# Antibody Fv variants against a MoaD/ThiS family protein

The target was a MoaD/ThiS family protein from Sphingomonadales.

Target sequence: MRICFFGKMGDVIGREVEIEIPASTATVAGLRRLLAEHFPAAAGALGEARLRACIADAMVNDSHSIAGVERVEFFPPLSGG

Starting Fv, numbered sequentially along each chain: VH: QVQLQESGPGLVKPSETLSLTCTVSGFSINNQFWHWVRQAPGKGLEWLGVIDPYEDTYYNTPFTSRLTISVDTSKNQFSLKLSSVTAADTAVYYCARLRRISESHWGQGTLVTVSS VL: EIVLTQSPDFQSVTPKEKVTITCRASQSIESMLHWYQQKPDQSPKLLIKHGSTLLSGIPSRFSGSGSGTDFTLTINSLEAEDAATYYCQQAYDIPFTFGQGTKLEIK

Structure prediction before any mutation:
């Protein structure tokens, strides 16, 4: 699975990473925990609900299935308006 | 198919507020990112801002003090307000669904003229 | 913010010739570049997404290439209907930005 990080998280983790997703990781919530294990420096930010998870240009909630998903994108809160 | 349609006054007086509404058809506005773009006569495209599903907004820097984007999910609409307008705000205004991965959708555009 | 610089600003071309338009980004945007066509009094129409993916219904004479900072839109064998202004747009980071446009006219 390809994971994209925008804003400050892209500076910490990298804009794009490729990670093998174990079968036990079935939802966006599980994906956040897996990524926090892979990138401990970003674990606090990864756990924040205001970090938006998007699949196919649509925001998804943490219970959303990631089965068969090839790409997930994480966006920081829109800021500084 | 997703269809977007701008509506609002075509003429606005200087110093007043420009107000436009985009009606989205064939698709729910929930969980999507909605954009406004404008184009002054004979000029290029200028991105104004975006609203996300949590109603958080990001406005392009020149507009941060004057621009408000809002959503009305019950009407499947989102709106633009631009305060304290001048002749420099005369443009065709587009509502748009600008996508990173998938196809983009644009309204037909509406000309707003700022004149006494 | 990410600045996109298109070249040329204007080009007058003979039908059936090959046309090349370039877009240079001020920083890497990976493949997150879109190409739009805009005819007079019309909204922009998406031709190519992600630098090279042709949208359904767009003629195969249009193609895109590039990644990182340098991108190219190519029109093989220009048709009269291709007279329009072309914009690149980056979808890499907010604020989204557009190139200044390239106007194509038919000789």
């Amino acid at each position: 699975m390809r994971i994209c990080f925008f804003g400050k998280m892209g500076d910490v983790i990298g804009r794009e990473v490729e990670i093998e997703i174990p079968a036990s990781t079935a939802t966006v919530a599980g994906l956040r925990r897996l990524l926090a294990e892979h990138f401990p420096a970003a674990a606090g930010a990864l756990g924040e609900a205001r970090l938006r998870a998007c699949i196919a240009d649509a925001m998804v909630n943490d219970s959303h299935s990631i089965a068969g998903v090839e790409r997930v994108e994480f966006f920081p809160p829109l800021s500084g308006g | 198919q997703v269809q977007l349609q701008e509506s609002g006054p075509g003429l606005v007086k200087p110093s007043e507020t420009l107000s436009l509404t985009c009606t989205v058809s064939g698709f729910s506005i929930n969980n999507q990112f909605w954009h406004w773009v404008r184009q002054a006569p004979g000029k290029g495209l200028e991105w104004l801002g975006v609203i996300d599903p949590y109603e958080d907004t990001y406005y392009n820097t020149p507009f941060t003090s004057r621009l408000t984007i809002s959503v009305d999910t019950s009407k499947n609409q989102f709106s633009l307000k631009l305060s304290s307008v001048t002749a420099a705000d005369t443009a065709v205004y587009y509502c748009a669904r600008l996508r990173r991965i998938s196809e983009s959708h644009w309204g037909q555009g509406t000309l707003v003229t700022v004149s006494s | 913010e990410i600045v996109l610089t298109q070249s040329p600003d204007f080009q007058s071309v003979t039908p059936k010739e090959k046309v090349t338009i370039t877009c240079r980004a001020s920083q890497s945007i990976e493949s997150m570049l879109h190409w739009y066509q805009q005819k007079p009094d019309q909204s922009p129409k998406l031709l190519i997404k992600h630098g090279s993916t042709l949208l359904s219904g767009i003629p195969s004479r249009f193609s895109g290439s590039g990644s990182g900072t340098d991108f190219t839109l190519t029109i093989n064998s220009l048709e009269a209907e291709d007279a329009a202004t072309y914009y690149c747009q980056q979808a890499y980071d907010i604020p989204f930005t557009f190139g200044q446009g390239t106007k194509l006219e038919i000789k």

All structures and effects described here were computational predictions, and none was measured experimentally.

## 1. Heavy Asp56

The first variant had glutamate in place of heavy Asp56, a CDR-H2 residue that formed a salt bridge with target Arg52. The predicted effect was strongly negative, and the starting design remained the incumbent. No reliable model of the complex was obtained. Glutamate keeps the charge and adds only one methylene group, so the original contact did not explain a loss this large.

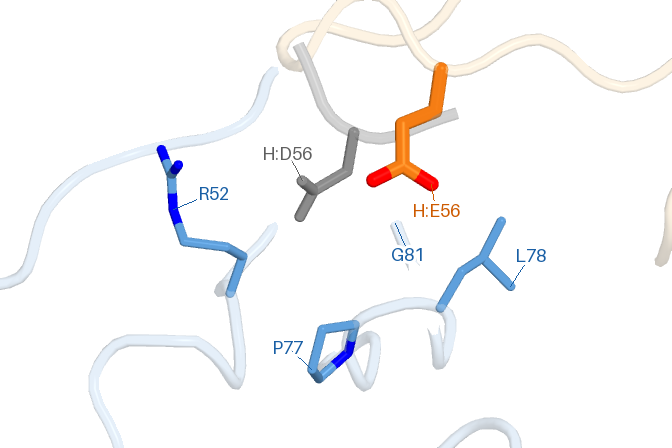
Glutamate (orange) in place of heavy Asp56 (gray), with target Arg52, Pro77, Leu78 and Gly81 in blue. Only one of the repeated predictions is pictured each time, with dashes for its possible hydrogen bonds; a bond that most other predictions lack is treated as absent in the text.

## 2. Heavy Phe33

Methionine was tried in place of heavy Phe33, which lay in CDR-H1 against target Cys54. This edit had a negative predicted effect and was dropped. The variant could not be placed confidently on the target. Both side chains are hydrophobic, so the flat, rigid ring may have suited this surface better than a flexible chain.

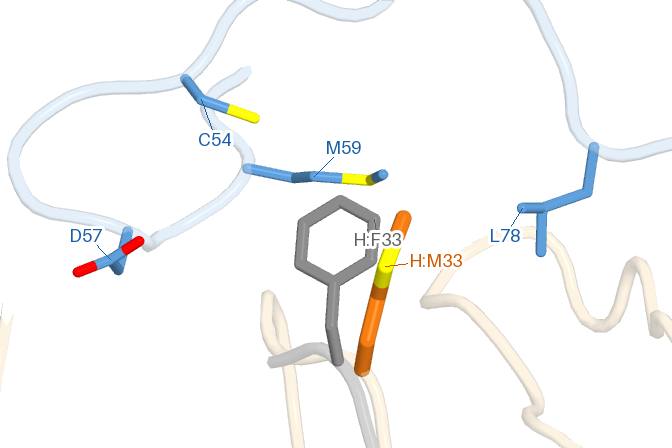
Methionine in place of heavy Phe33, with target Cys54, Asp57, Met59 and Leu78.

## 3. Heavy Arg99

This variant carried histidine in place of heavy Arg99 in CDR-H3. The arginine had packed against target Asp57, formed a salt bridge with it and hydrogen-bonded to the backbone of target Ala56. The predicted effect was negative, leaving the incumbent unchanged. The binding geometry was uncertain, but a ring so near the main chain may have been hard to accommodate beside target Asp57.

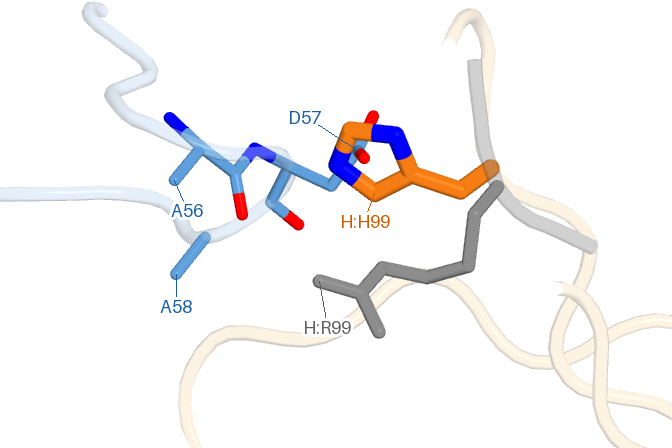
Histidine in place of heavy Arg99, overlaid on the incumbent's pose, with target Ala56, Asp57 and Ala58.

## 4. Heavy Ile101

Arginine was introduced in place of heavy Ile101, a CDR-H3 residue that touched target Asp57 and Arg71 and made a backbone hydrogen bond to the former. With a positive predicted effect, this variant became the incumbent.

Heavy Arg101 kept the backbone bond, lay along target Arg71 and Glu73, and formed a salt bridge with that glutamate. Heavy Ser102 gained a hydrogen bond to target Asp57, and heavy Phe33 and Val50 met target Met59 and Leu78, respectively. These gains apparently outweighed the new arginine's proximity to the like charges of target Arg15 and Arg71, as well as the loss of heavy Arg99's salt bridge and hydrogen bond.

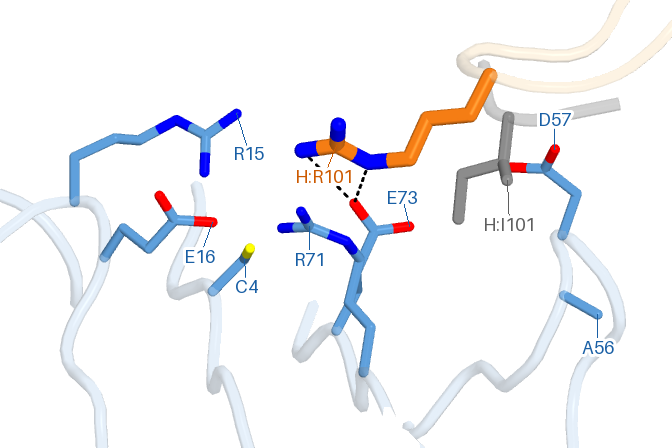
Arginine in place of heavy Ile101, with target Arg15, Asp57, Arg71 and Glu73.

## 5. Heavy Arg99 and Ser102

Two CDR-H3 edits came together: alanine in place of heavy Arg99, which by now only rested against target Asp57, and threonine in place of heavy Ser102, which hydrogen-bonded to the same aspartate. The predicted effect was positive, and both were carried forward.

Alanine still touched target Asp57, while threonine kept the hydrogen bonds and added packing against target Ala56 and Asp57. Heavy Gln32 and Arg101 gained packing with target Ala58 and Asp57, respectively, although light Glu30 lost target Arg15 and light Met32 lost target Phe6. Removing a long side chain and adding a methyl group may have seated the loop more closely, but neither edit was tested alone.

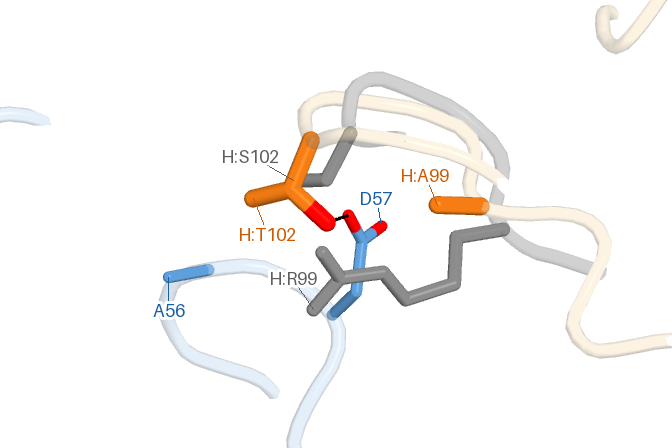
Alanine in place of heavy Arg99 and threonine in place of heavy Ser102, with target Ala56 and Asp57.

## 6. Heavy Phe33 and Ala99, light Ser31

The variant combined asparagine in place of heavy Phe33, arginine in place of heavy Ala99 and glycine in place of light Ser31. The phenylalanine had contacted target Cys54 and the alanine target Asp57, whereas the CDR-L1 serine had no consistent partner. The incumbent was retained, as the predicted effect was strongly negative. No dependable pose emerged. Losing the aromatic ring was a plausible cause, in line with variant 2, though restored bulk at heavy position 99 could have contributed.

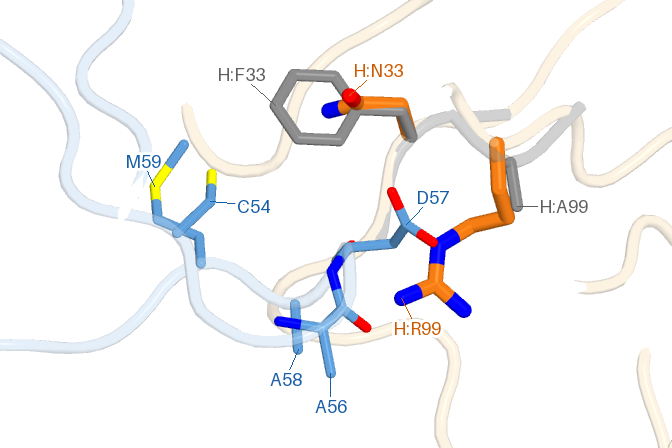
Asparagine in place of heavy Phe33 and arginine in place of heavy Ala99, overlaid on the incumbent's pose, with target Cys54, Asp57 and Met59.

## 7. Heavy Asp52, Arg97 and Thr102

The heavy chain received arginine in place of Asp52, tyrosine in place of Arg97 and leucine in place of Thr102. The CDR-H2 aspartate had paired with target Arg52 and touched target Leu78. In CDR-H3, the arginine had only grazed target Ala56 and Asp57, while the threonine packed against both and hydrogen-bonded to the latter.

Together the edits had a strongly negative predicted effect and were discarded. The complex could not be modelled with confidence. Charge repulsion from target Arg52 and loss of the threonine hydroxyl were both plausible causes, but could not be separated.

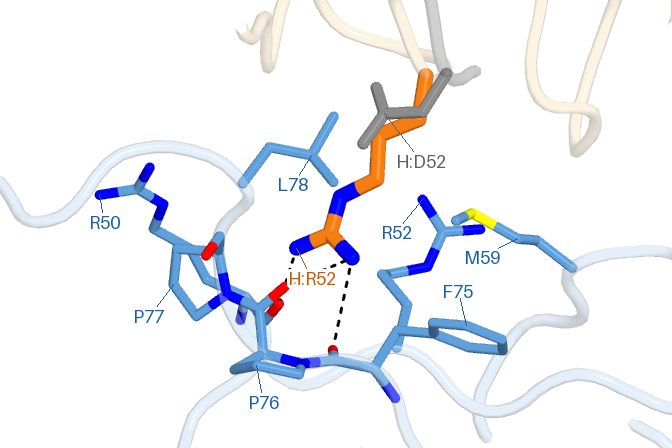
Arginine in place of heavy Asp52, with target Arg50, Arg52 and Leu78.

## 8. Heavy Pro53, Thr57 and Arg101

Here the heavy chain had tryptophan in place of Pro53, glutamine in place of Thr57 and tyrosine in place of Arg101. In CDR-H2, the proline had rested on target Met59 and the threonine had brushed target Leu78 and Ser79. The arginine had contacted target Asp57 and Arg71 and paired with target Glu73.

The predicted effect was strongly negative, so none was kept. The Fv's placement was unresolved. Tyrosine cannot form the salt bridge, and tryptophan may have crowded target Met59, but no single edit could be blamed.

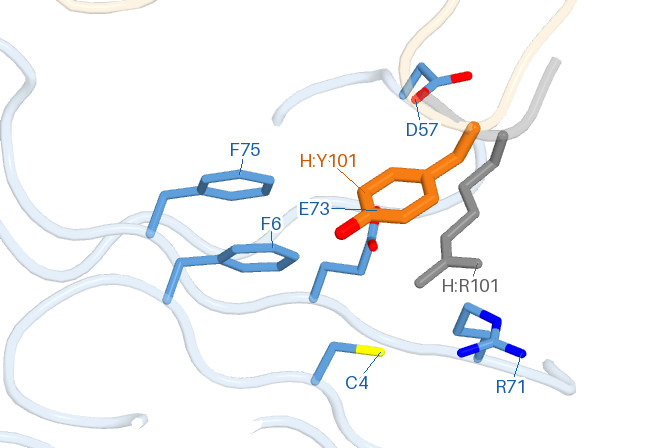
Tyrosine in place of heavy Arg101, overlaid on the incumbent's pose, with target Asp57, Arg71 and Glu73.

## 9. Light Ile94

Tyrosine was tested in place of light Ile94, a CDR-L3 residue in marginal contact with target Leu78. The predicted effect was essentially neutral, and the incumbent stood. The larger side chain did pack against that leucine, but the added contact seemed to be worth little by itself.

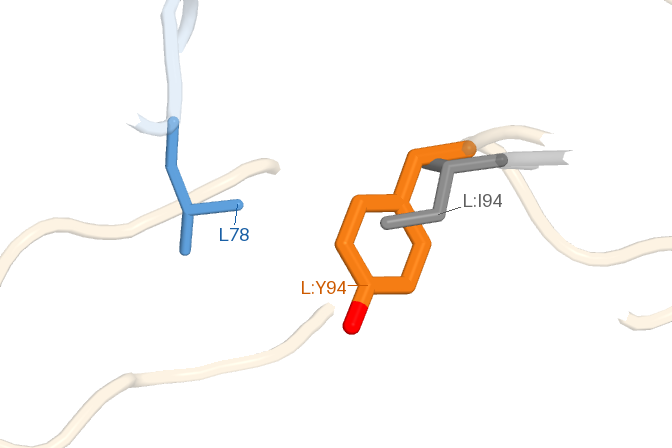
Tyrosine in place of light Ile94, with target Leu78.

## 10. Heavy Asp56, light Ser31

Glutamate in place of heavy Asp56, a salt-bridge partner of target Arg52, was combined with glycine in place of light Ser31, which lacked a stable contact. Their predicted effect was negligible, and neither was adopted.

The glutamate paired with both target Arg50 and Arg52 and hydrogen-bonded to target Ser79, while heavy Arg101 lost its packing against target Asp57. The contrast with variant 1 suggested that tolerance of glutamate depended on context, whether the revised CDR-H3 or the accompanying glycine.

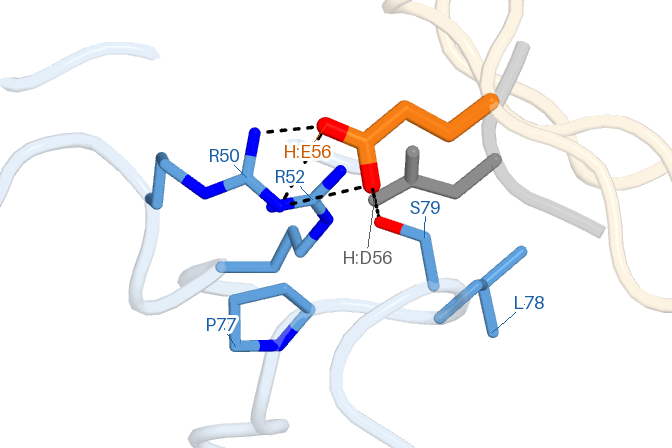
Glutamate in place of heavy Asp56, with target Arg50, Arg52 and Ser79.

## 11. Heavy Asn31

This variant had tryptophan in place of heavy Asn31, a CDR-H1 residue joined to target Met59 by a hydrogen bond between their backbones. The incumbent stayed, since the predicted effect was about neutral. Tryptophan preserved the bond and lay against the methionine, and light Glu30 regained a salt bridge with target Arg15. The position probably tolerated so different a side chain because its hydrogen bond ran through the main chain.

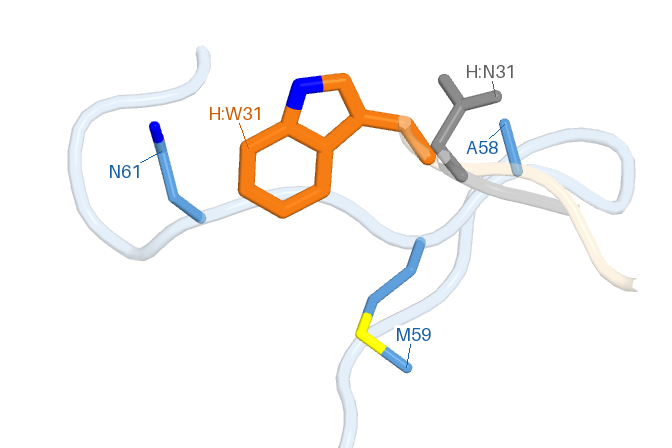
Tryptophan in place of heavy Asn31, with target Ala58, Met59 and Asn61.

## 12. Heavy Ala99, light Tyr92

Histidine in place of heavy Ala99 was paired with leucine in place of light Tyr92. The alanine had touched target Asp57, and the CDR-L3 tyrosine had met target Arg15 through packing and a backbone hydrogen bond. A strongly negative predicted effect ruled out the pair. No trustworthy pose was available. Histidine may again have fitted poorly, as in variant 3, and losing the light-chain ring may have added to the cost.

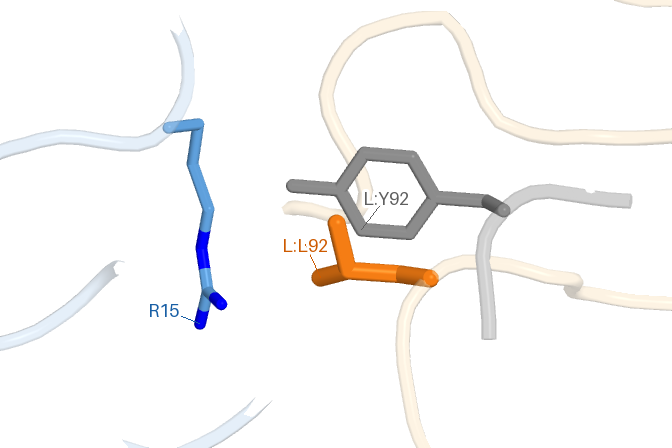
Leucine in place of light Tyr92, with target Arg15.

## 13. Heavy Gln32, Pro53 and Arg97

The heavy-chain edits were valine in place of Gln32, phenylalanine in place of Pro53 and histidine in place of Arg97. The CDR-H1 glutamine had packed against target Ala58 and the proline against target Met59, while the arginine skimmed target Ala56 and Asp57. The predicted effect was strongly negative, and the incumbent held.

Phenylalanine still contacted target Met59, but valine and histidine only grazed target Asp57. The lost contact with target Ala58, or the removal of proline's restraint on CDR-H2, may have mattered.

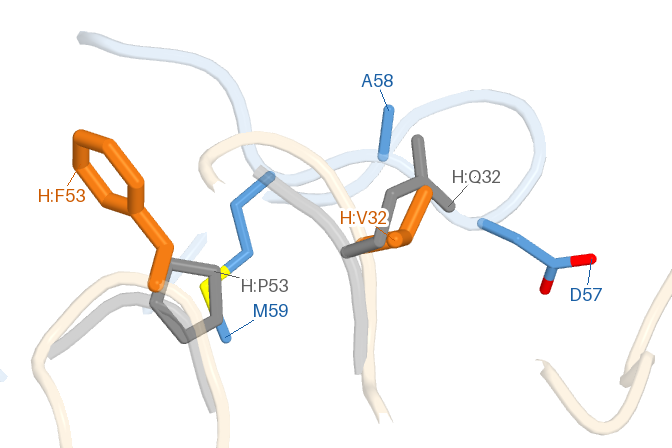
Valine in place of heavy Gln32 and phenylalanine in place of heavy Pro53, with target Asp57, Ala58 and Met59.

## 14. Heavy Asn31 and Pro53

Phenylalanine was put in place of both heavy Asn31 and heavy Pro53, which had met target Met59 through a backbone hydrogen bond and packing, respectively. The predicted effect was negative, and the variant was set aside.

Both rings lay against the methionine, the backbone bond survived, and heavy Asp56 gained a salt bridge with target Arg50. Heavy Gln32, however, lost contact with target Ala58. Since heavy position 31 had tolerated tryptophan, replacing the proline was the likelier cause, although the two rings might also have crowded each other.

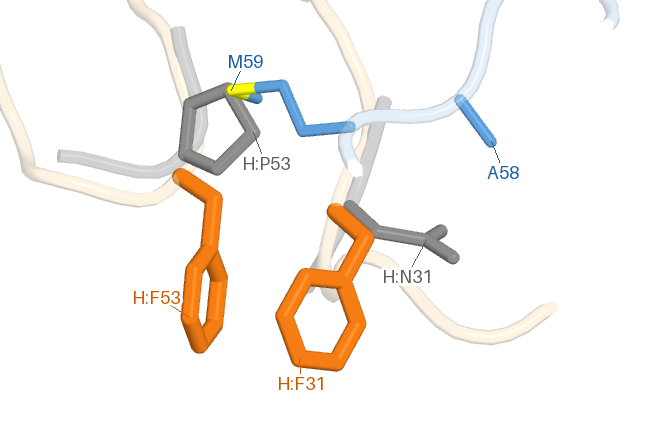
Phenylalanine in place of heavy Asn31 and Pro53, with target Ala58 and Met59.

## 15. Light Met32, Tyr92 and Ile94

The light chain received tyrosine in place of Met32, phenylalanine in place of Tyr92 and tyrosine in place of Ile94. In the incumbent, the CDR-L1 methionine had no persistent contact, light Tyr92 engaged target Arg15, and the isoleucine scarcely reached target Leu78. The predicted effect was positive, making this variant the incumbent.

Light Tyr32 and Phe92 both packed against target Phe6, and the tyrosine hydrogen-bonded to target Glu73. Light Tyr94 lay on target Leu78, and light Glu30 paired with target Arg15. Meanwhile, heavy Asp52 lost its salt bridge, and heavy Arg101 its packing against target Asp57 and Glu73. Because light Tyr94 alone had been neutral, the aromatic cluster around target Phe6 was the likelier source of the gain, though no single edit could be credited.

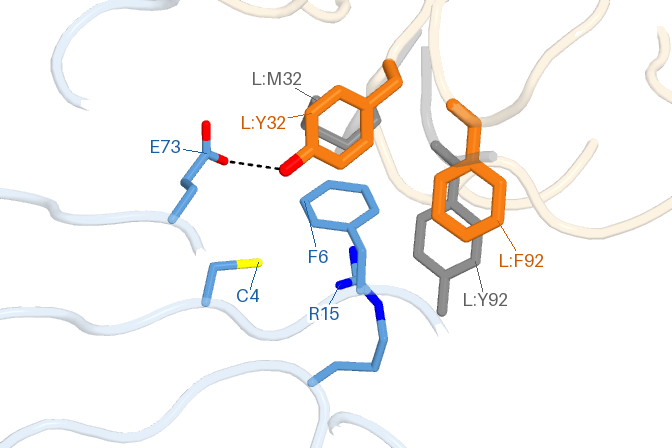
Tyrosine in place of light Met32 and phenylalanine in place of light Tyr92, with target Phe6, Arg15 and Glu73.

## Final design and target preferences

Variant 15 was the best overall, carrying heavy Ala99, Arg101 and Thr102 with light Tyr32, Phe92 and Tyr94. Their combined predicted effect relative to the start was strongly positive, and the interface was modelled with confidence.

Final Fv: VH: QVQLQESGPGLVKPSETLSLTCTVSGFSINNQFWHWVRQAPGKGLEWLGVIDPYEDTYYNTPFTSRLTISVDTSKNQFSLKLSSVTAADTAVYYCARLARRTESHWGQGTLVTVSS VL: EIVLTQSPDFQSVTPKEKVTITCRASQSIESYLHWYQQKPDQSPKLLIKHGSTLLSGIPSRFSGSGSGTDFTLTINSLEAEDAATYYCQQAFDYPFTFGQGTKLEIK

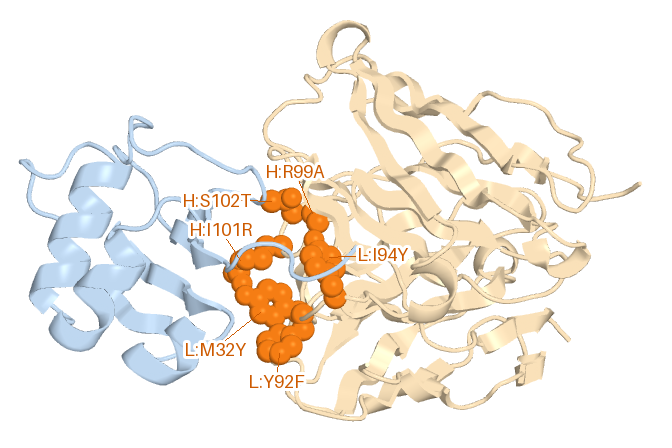
The final complex, with the target in pale blue, the Fv in pale orange and side chains that differ from the start as orange spheres.

The predictions favored a CDR-H3 that held target Asp57 through the backbone of heavy residues 100 to 102, with arginine at 101 near target Glu73 and the combination of a small residue at 99 with threonine at 102. Elsewhere in the heavy chain, they favored keeping phenylalanine at 33 against target Cys54 and Met59, Gln32 beside target Ala58, Pro53 against target Met59, and acidic residues at 52 and 56 near target Arg52. In the light chain, they favored aromatic residues at 32 and 92 around target Phe6.

Methionine at heavy 33 and histidine at heavy 99 were disfavored individually. So were combinations that put a large ring at heavy 53 or a positive charge at heavy 52, while glutamate at heavy 56 was neutral at best. Extra packing alone, at heavy 31 or light 94, brought no predicted gain in binding.